# Nanobody design review: an Fe/B12 periplasmic-binding domain-containing protein

The target is an Fe/B12 periplasmic-binding domain-containing protein from Streptomycetaceae.

Target sequence: MGYDVYITRRENWWDQEGGYISTAEWEAAVEADPDLVMVPIPEGWQGSTEPVAETVPGKAAESRSEPLWWRAGRIAAKNPSDAMVTTMCQVAKVLDARVQGDDGEYYEDGVLIDDGTGSLK

Starting nanobody, numbered sequentially: QVQLQESGGGLVQSGGSLRLSCAASRNIFIFKVMGWYRQAPGNQRELVASIFSSGRTNYVDSVKGRFTISRDIAENTVYLQMNSLNPEDTAVYYCKGADESDDGINDYWGKGTQVTVSS

Predicted starting complex, target first:
């Protein structure tokens, strides 16, 4: 299917309890990151207003912008590129958070540090 | 709506083995992750082992090498094989499934099964 990657303060991305990243903190972290920009909410929009960020257009040749979704106190990327995972690690440092993949593995500085075949920690 | 039902708990002597089962009322592929948790008297519930939709598994350090989580997709069942049990493993064991929807993570819990390890 797909492979998602998360920025979270919780021990695991699927935890309901633990650290929460507010929308204000997320928006501030995006503003501080040169590779990201918040996607404007269209005037008159009546759907979800949960904040979405994307990669700045024109970074890396031929790349499409990649979105990042805030939902329920964590950030998610669907099938992120290696470059996006690196960006997520940079943002996670600002948020005092960690980057975790779908299978529970962690990333630091864009590099997998646990491929999920070992202990949970 | 999904129901989870644990079985296989009981009383066992130290050094013994038990196999827990968690039967789901629907196809377990709806879960991004399933796992076993345990809660001893006076303690908070703690994660023991996880199995992801990919089939990858993770364990907490205290059970690694002794416990094995597995699944049988055709039977909609997740198992926990517990070997080399010691009294510190005594707890109520819970099965959990988690799916992801547009509203966030939805948790489904079993009612639990007691495991008691005597010295």
């Amino acid at each position: 299917m797909g492979y998602d990657v998360y920025i979270t303060r919780r021990e695991n991305w699927w935890d309901q309890e633990g650290g929460y990243i507010s929308t204000a903190e997320w928006e501030a972290a995006v503003e501080a990151d040169p590779d990201l920009v918040m996607v404007p909410i269209p005037e008159g929009w009546q759907g979800s207003t949960e904040p979405v960020a994307e990669t700045v257009p024109g970074k890396a040749a031929e790349s499409r912008s990649e979105p990042l979704w805030w939902r329920a106190g964590r950030i998610a990327a669907k099938n992120p590129s290696d470059a996006m995972v690196t960006t997520m690690c940079q943002v996670a440092k600002v948020l005092d958070a960690r980057v975790q993949g779908d299978d529970g593995e962690y990333y630091e500085d864009g590099v997998l540090i646990d491929d999920g075949t070992g202990s949970l920690k | 709506q999904v129901q989870l039902q644990e079985s296989g708990g009981g009383l066992v002597q130290s050094g013994g083995s038990l196999r827990l089962s968690c039967a789901a009322s629907r196809n377990i592929f709806i879960f991004k992750v399933m796992g076993w948790y345990r809660q001893a008297p006076g303690n908070q519930r703690e994660l023991v082992a996880s199995i992801f939709s990919s089939g990858r598994t993770n364990y907490v350090d205290s059970v690694k090498g002794r416990f094995t989580i597995s699944r049988d997709i055709a039977e909609n069942t997740v198992y926990l094989q517990m070997n080399s049990l010691n009294p510190e493993d005594t707890a109520v064991y819970y099965c959990k499934g988690a799916d992801e929807s547009d509203d966030g993570i939805n948790d489904y819990w079993g009612k639990g099964t007691q495991v008691t390890v005597s010295s």

All structures and binding effects here are a model's predictions, presumably reasonable but not measured.

## 1. Asn58Lys

Asn58, in the binder's CDR2, rested against target Leu120. With lysine, predicted affinity was higher, and this design became the current lead. Lys58 hydrogen-bonded to the backbone of target Gly104, probably helped by its longer reach. Binder Tyr37 also gained a hydrogen bond to target Trp14.

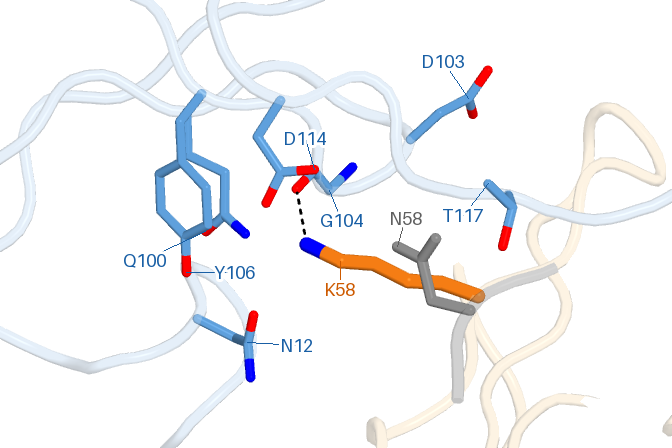
Asn58Lys near target Asp103, Gly104 and Asp114, with the old side chain gray, the new one orange and target residues blue. The close-ups each come from a single predicted structure, whose polar contacts are dashed; the description keeps to bonds found in a majority of the models.

## 2. Phe52Asn/Gly55His/Tyr59Val

In CDR2, Phe52 lay against target Trp14, Asp103 and Gly104, while Gly55 grazed target Leu120 and Tyr59 grazed target Thr117 and Gly118. Computed binding fell sharply. The model could not place the binder reliably. Losing the Phe52 ring is a plausible cause, but the mutations were not separated.

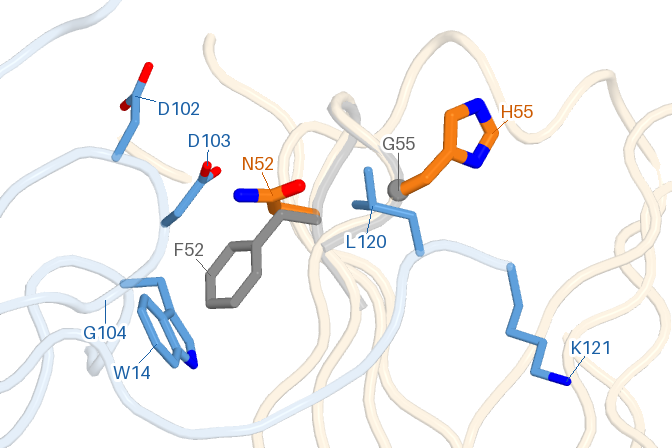
Phe52Asn and Gly55His, overlaid on the earlier pose, near target Trp14, Asp103 and Leu120.

## 3. Asp103Ser

The binder's Asp103, in CDR3, only brushed target Ala72. Predicted affinity was essentially unchanged, and the current lead stood. Serine made no lasting contact, suggesting that this position contributed little.

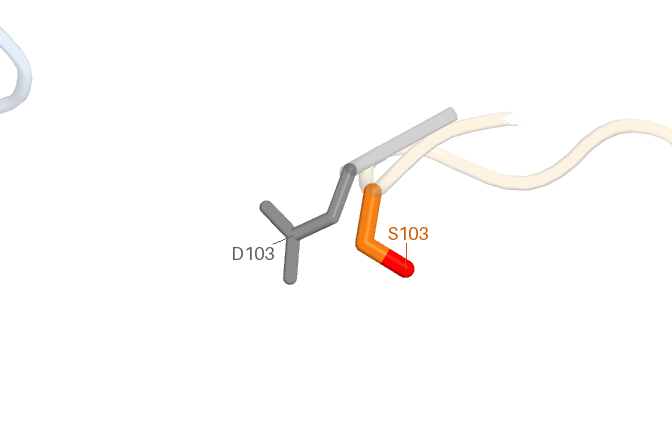
Binder Asp103Ser, with no target residue close enough to draw.

## 4. Ser54Arg

Ser54, in CDR2, hydrogen-bonded to target Asp103. Arginine here was computed to be unfavorable. It formed salt bridges with target Asp102 and Asp103 and reached target Gly2 and Tyr3, so the contacts alone did not explain the loss. Fitting a long, flexible chain may have cost more than those bonds returned.

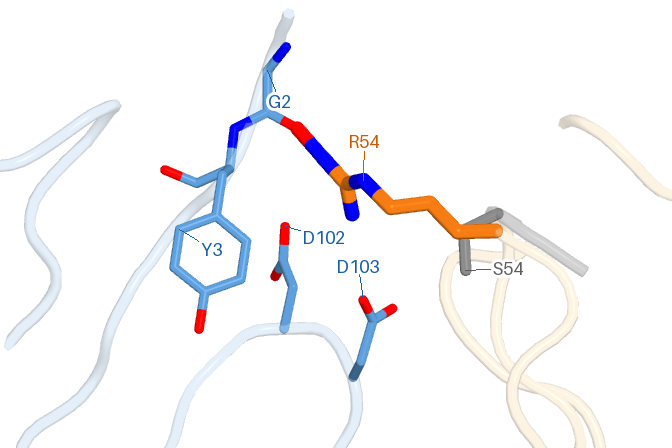
Ser54Arg beside target Gly2, Tyr3, Asp102 and Asp103.

## 5. Ser54Asp

Aspartate next replaced the same serine, the partner of target Asp103. This design was far inferior by the score, and no dependable binding mode emerged. The mutation probably turned a hydrogen bond into repulsion between two carboxylates.

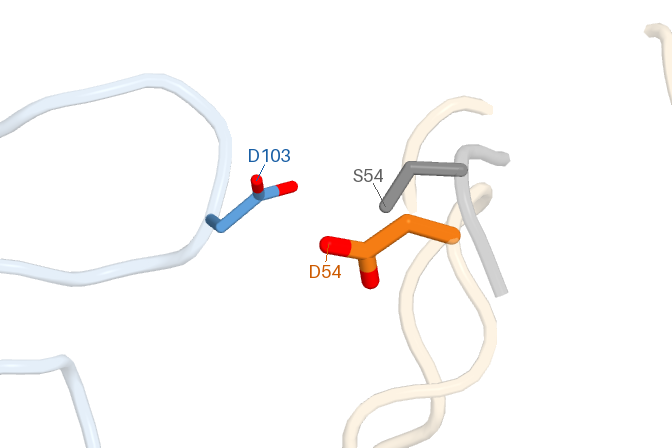
Ser54Asp beside target Asp103.

## 6. Lys58Ile

Binder Lys58 touched target Gly104 and hydrogen-bonded to its backbone. Isoleucine was predicted to impair binding. It contacted target Trp14 and Leu120 instead, but its side chain cannot donate a hydrogen bond, and the nonpolar contacts apparently did not compensate.

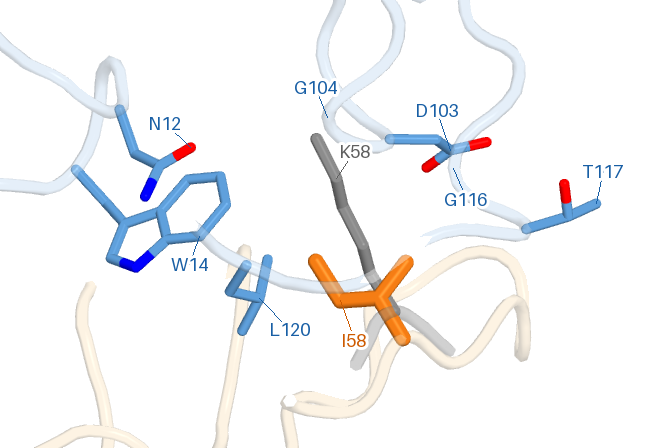
Lys58Ile among target Trp14, Gly104 and Leu120.

## 7. Glu100Asp

Glu100, in CDR3, sat near the like charge of target Asp4. Shortening it left computed binding about level, and the mutation was not kept. Asp100 formed salt bridges with target Arg71 and Arg74 and a hydrogen bond to target Tyr6. It remained close to Asp4, however, so the likely repulsion persisted.

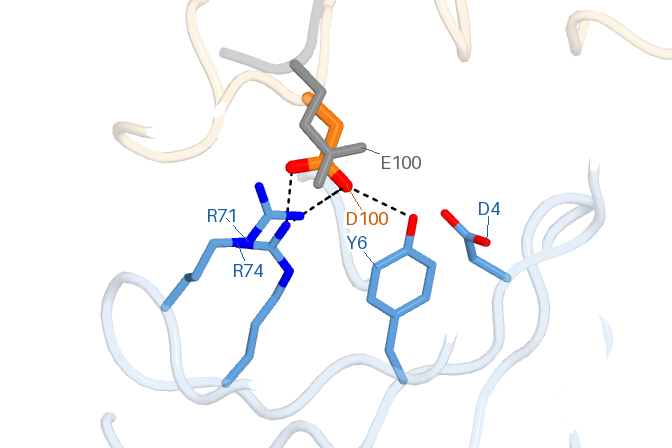
Glu100Asp among target Asp4, Tyr6, Arg71 and Arg74.

## 8. Val33Phe/Ser53Arg/Ile105Phe

Val33 in CDR1 touched target Trp14, and Ser53 in CDR2 had no consistent partner. Ile105 in CDR3 contacted target Trp13, Gln16 and Arg74, with a backbone hydrogen bond to Gln16. Together the mutations were predicted to improve binding, and all three entered the current lead.

Phe33 spanned both target tryptophans, Arg53 reached target Met1, and Phe105 lay against target Trp14, Gln16 and Arg74. Binder Lys96 gained a hydrogen bond to the Trp14 backbone, and binder Glu100 no longer sat close to target Asp4. Fuller aromatic coverage of the tryptophans may have helped, though this design could not apportion the credit.

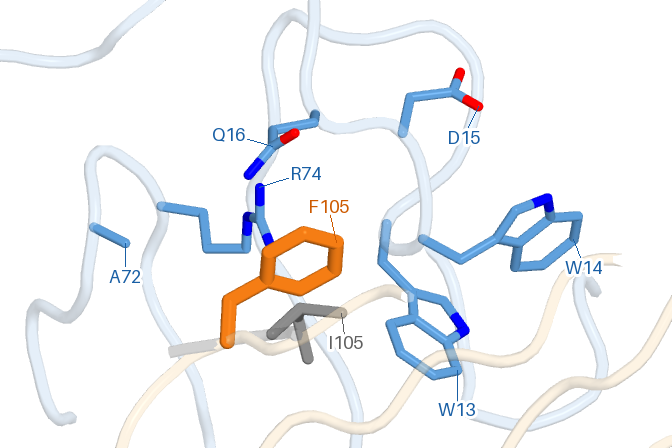
Ile105Phe near target Trp13, Trp14, Gln16 and Arg74.

## 9. Phe33Leu/Lys58Asn/Tyr59Phe

Binder Phe33 covered target Trp13 and Trp14. In the current lead, Lys58 bonded to the target's Gly104 backbone and Asp114 side chain, and Tyr59 paired backbone to backbone with target Gly118 and Leu120. Predicted affinity was much lower, and the binder's placement became uncertain. Giving up both an aromatic ring and the lysine's bonds may have been responsible, but no single mutation could be blamed.

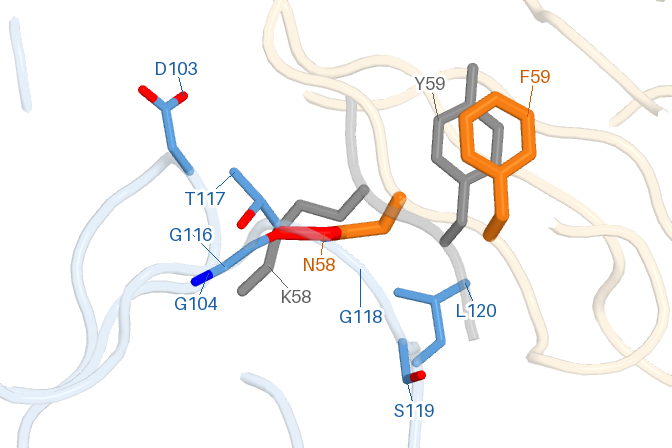
Lys58Asn and Tyr59Phe near target Gly104, Gly118 and Leu120.

## 10. Phe33Ala

The CDR1 ring resting on target Trp13 and Trp14 was cut back to a methyl group. Computed binding dropped steeply. Ala33 touched only Trp14, and binder Leu-free CDR3 also shifted its contacts, with Glu100 losing target Tyr6 and Trp13. The ring seemed both to cover the tryptophans and to support neighboring contacts.

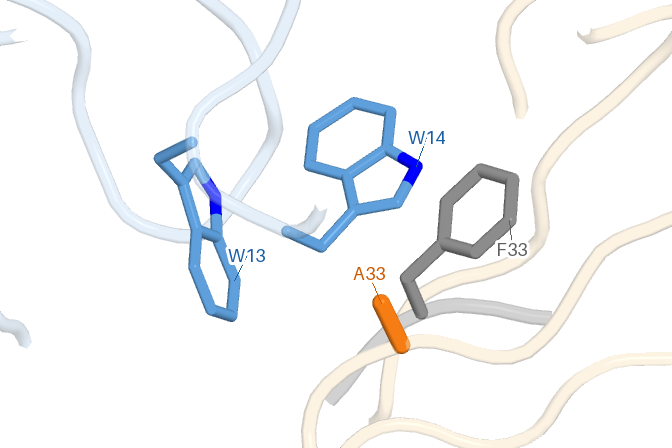
Phe33Ala facing target Trp13 and Trp14.

## 11. Tyr59Trp

Binder Tyr59 made main-chain hydrogen bonds with target Gly118 and Leu120. Tryptophan was roughly equivalent by the score and was not adopted. The backbone pairing moved to target Thr117, and Trp59 touched Thr117 and Gly118. An interaction made through the main chain may simply tolerate either ring.

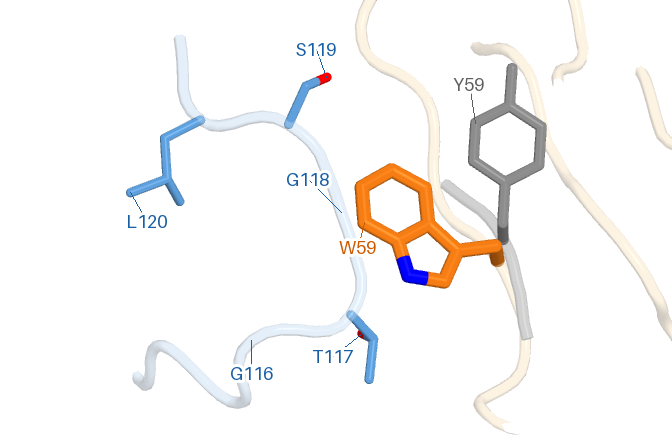
Tyr59Trp along target residues Gly116 to Leu120.

## 12. Asp107Thr

Asp107, in CDR3, made only glancing contact with target Gln16. Predicted affinity was lower with threonine. Thr107 hydrogen-bonded to Gln16, but binder Glu100 lost target Tyr6, Trp13 and Arg74 and again approached target Asp4. The local gain probably came at the expense of the loop's overall fit.

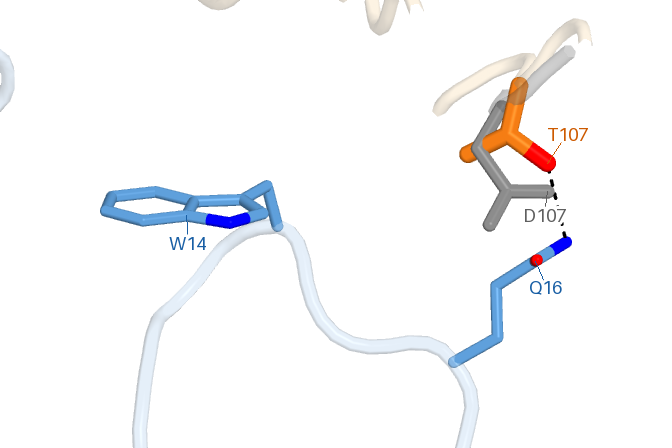
Asp107Thr near target Trp14 and Gln16.

## 13. Phe33Val

Binder Phe33, against target Trp13 and Trp14, was returned to its original valine. The reversion was computed to be unfavorable. Val33 still touched both tryptophans, but the binder lost contacts with target Met1 and Tyr6, and its Glu100 neared target Asp4. This isolated a benefit of Phe33, whose bulk presumably seated the surrounding loops better.

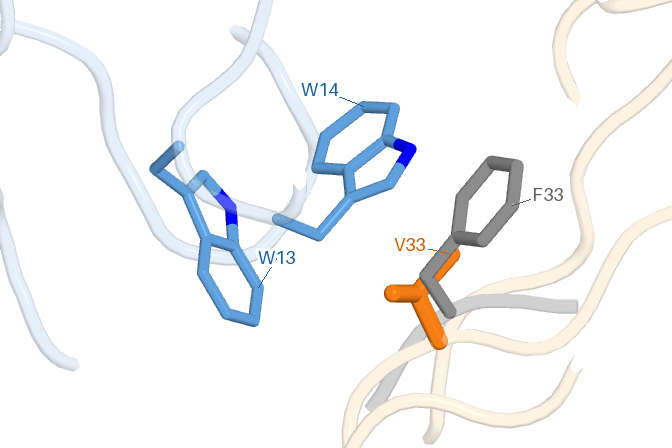
Phe33Val facing target Trp13 and Trp14.

## 14. Ser54Asn/Glu100Asp/Phe105Leu

Binder Ser54 hydrogen-bonded to target Asp103. Glu100 touched target Tyr6 and Trp13 and formed a salt bridge with target Arg74, while Phe105 contacted target Trp14, Gln16 and Arg74. Computed binding went down. Asn54 kept the hydrogen bond, but Asp100 sat near target Asp4, and Leu105 exchanged the Arg74 contact for Trp13. Charge repulsion or the missing ring could each have contributed.

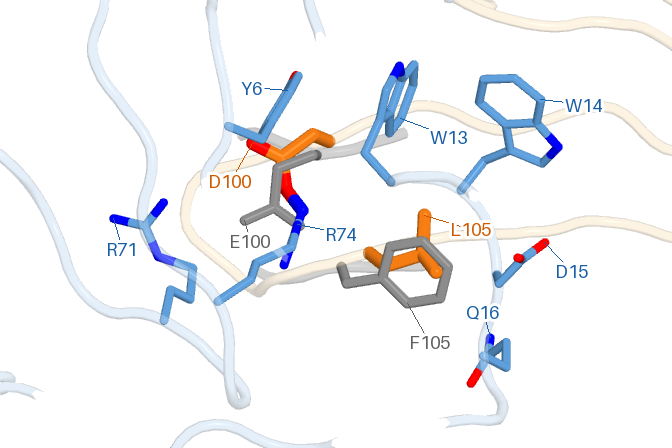
Phe105Leu and Glu100Asp near target Tyr6, Trp13, Trp14, Gln16 and Arg74.

## 15. Phe52Ser

Phe52, in CDR2, lay across target Trp14, Asp103 and Gly104. Serine was predicted to impair binding severely. It hydrogen-bonded to Asp103 but did not reach Trp14, and binder Tyr37 lost its bond to that tryptophan too. A small polar group apparently could not replace the ring's broad surface, consistent with design 2.

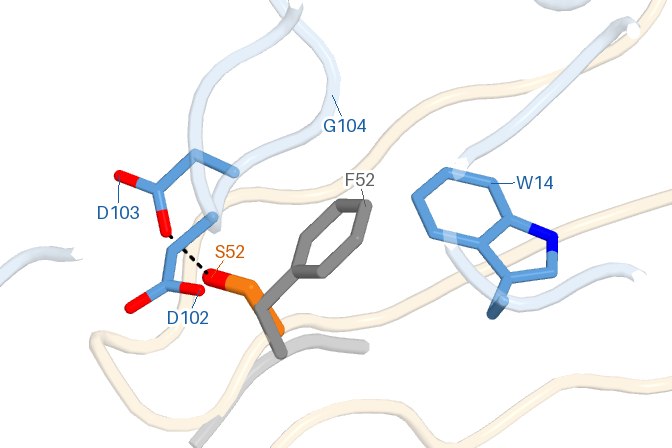
Phe52Ser near target Trp14, Asp102, Asp103 and Gly104.

## 16. Glu100Leu

Binder Glu100 contacted target Tyr6 and Trp13 and paired with the charge of target Arg74. The leucine design was superior by the score and became the current lead. Leu100 touched all three residues without a salt bridge. A nonpolar side chain probably suited the aromatic neighbors better and avoided placing an acid near target Asp4, a drawback that aspartate had shared.

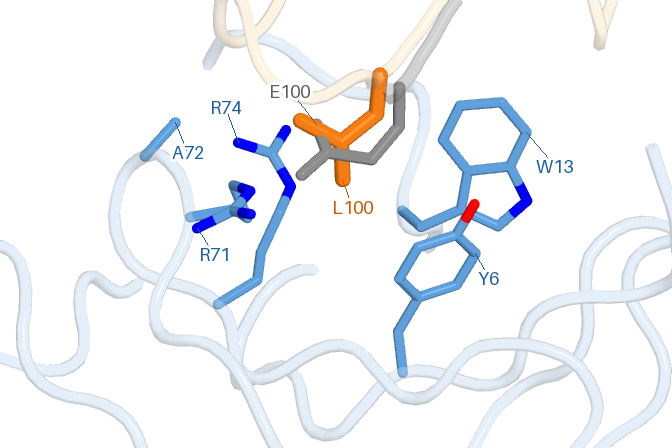
Glu100Leu among target Tyr6, Trp13 and Arg74.

## 17. Ala98Phe

Ala98, in CDR3, sat against target Trp14. Phenylalanine was computed to be strongly unfavorable. Phe98 reached both target tryptophans, but binder Phe33 and Leu100 lost Trp13, and binder Asp102 lost its salt bridge with target Arg71. The added ring likely crowded an already filled site.

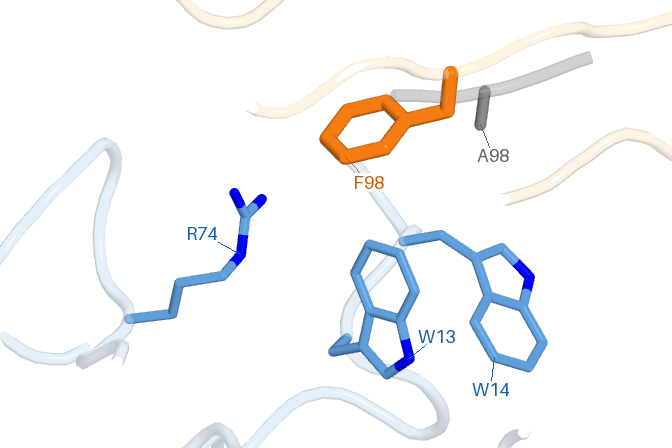
Ala98Phe near target Trp13, Trp14 and Arg74.

## The final design and what the target favors

Design 16 was the best overall, carrying Val33Phe/Ser53Arg/Asn58Lys/Glu100Leu/Ile105Phe. It was far superior to the start by the score, and its interface was modelled with confidence.

Final sequence: QVQLQESGGGLVQSGGSLRLSCAASRNIFIFKFMGWYRQAPGNQRELVASIFRSGRTKYVDSVKGRFTISRDIAENTVYLQMNSLNPEDTAVYYCKGADLSDDGFNDYWGKGTQVTVSS

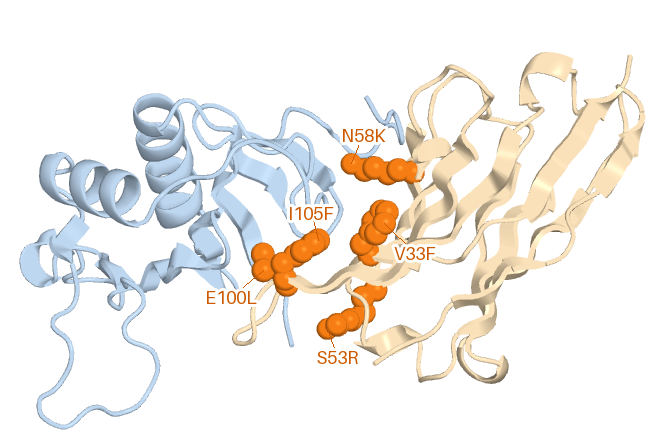
The final complex, with the target pale blue, the binder pale orange and side chains that differ from the start as orange spheres.

The predictions favored a closely fitted nonpolar surface around target Trp13 and Trp14: phenylalanine at binder positions 33 and 52, a small residue at 98, and leucine at 100, facing target Tyr6, Trp13 and Arg74. Binder Phe105 also lay here, but neither it nor Arg53 was tested alone.

Around that core, the predictions favored a small neutral hydrogen-bond donor at binder position 54 for target Asp103, and lysine at 58 for the target's Gly104 backbone and Asp114. Binder Tyr59 paired with the backbone of the target's tail, and tryptophan there did about as well. Lys32, never varied, held salt bridges with target Asp4 and Asp102.

The changes to avoid, by these predictions, were shrinking binder residues 33 or 52, adding a ring at 98, putting aspartate or arginine at 54, replacing Lys58 with isoleucine, and exchanging Asp107 for threonine. New polar bonds were a poor guide on their own, especially when contacts with the target's tryptophans were lost.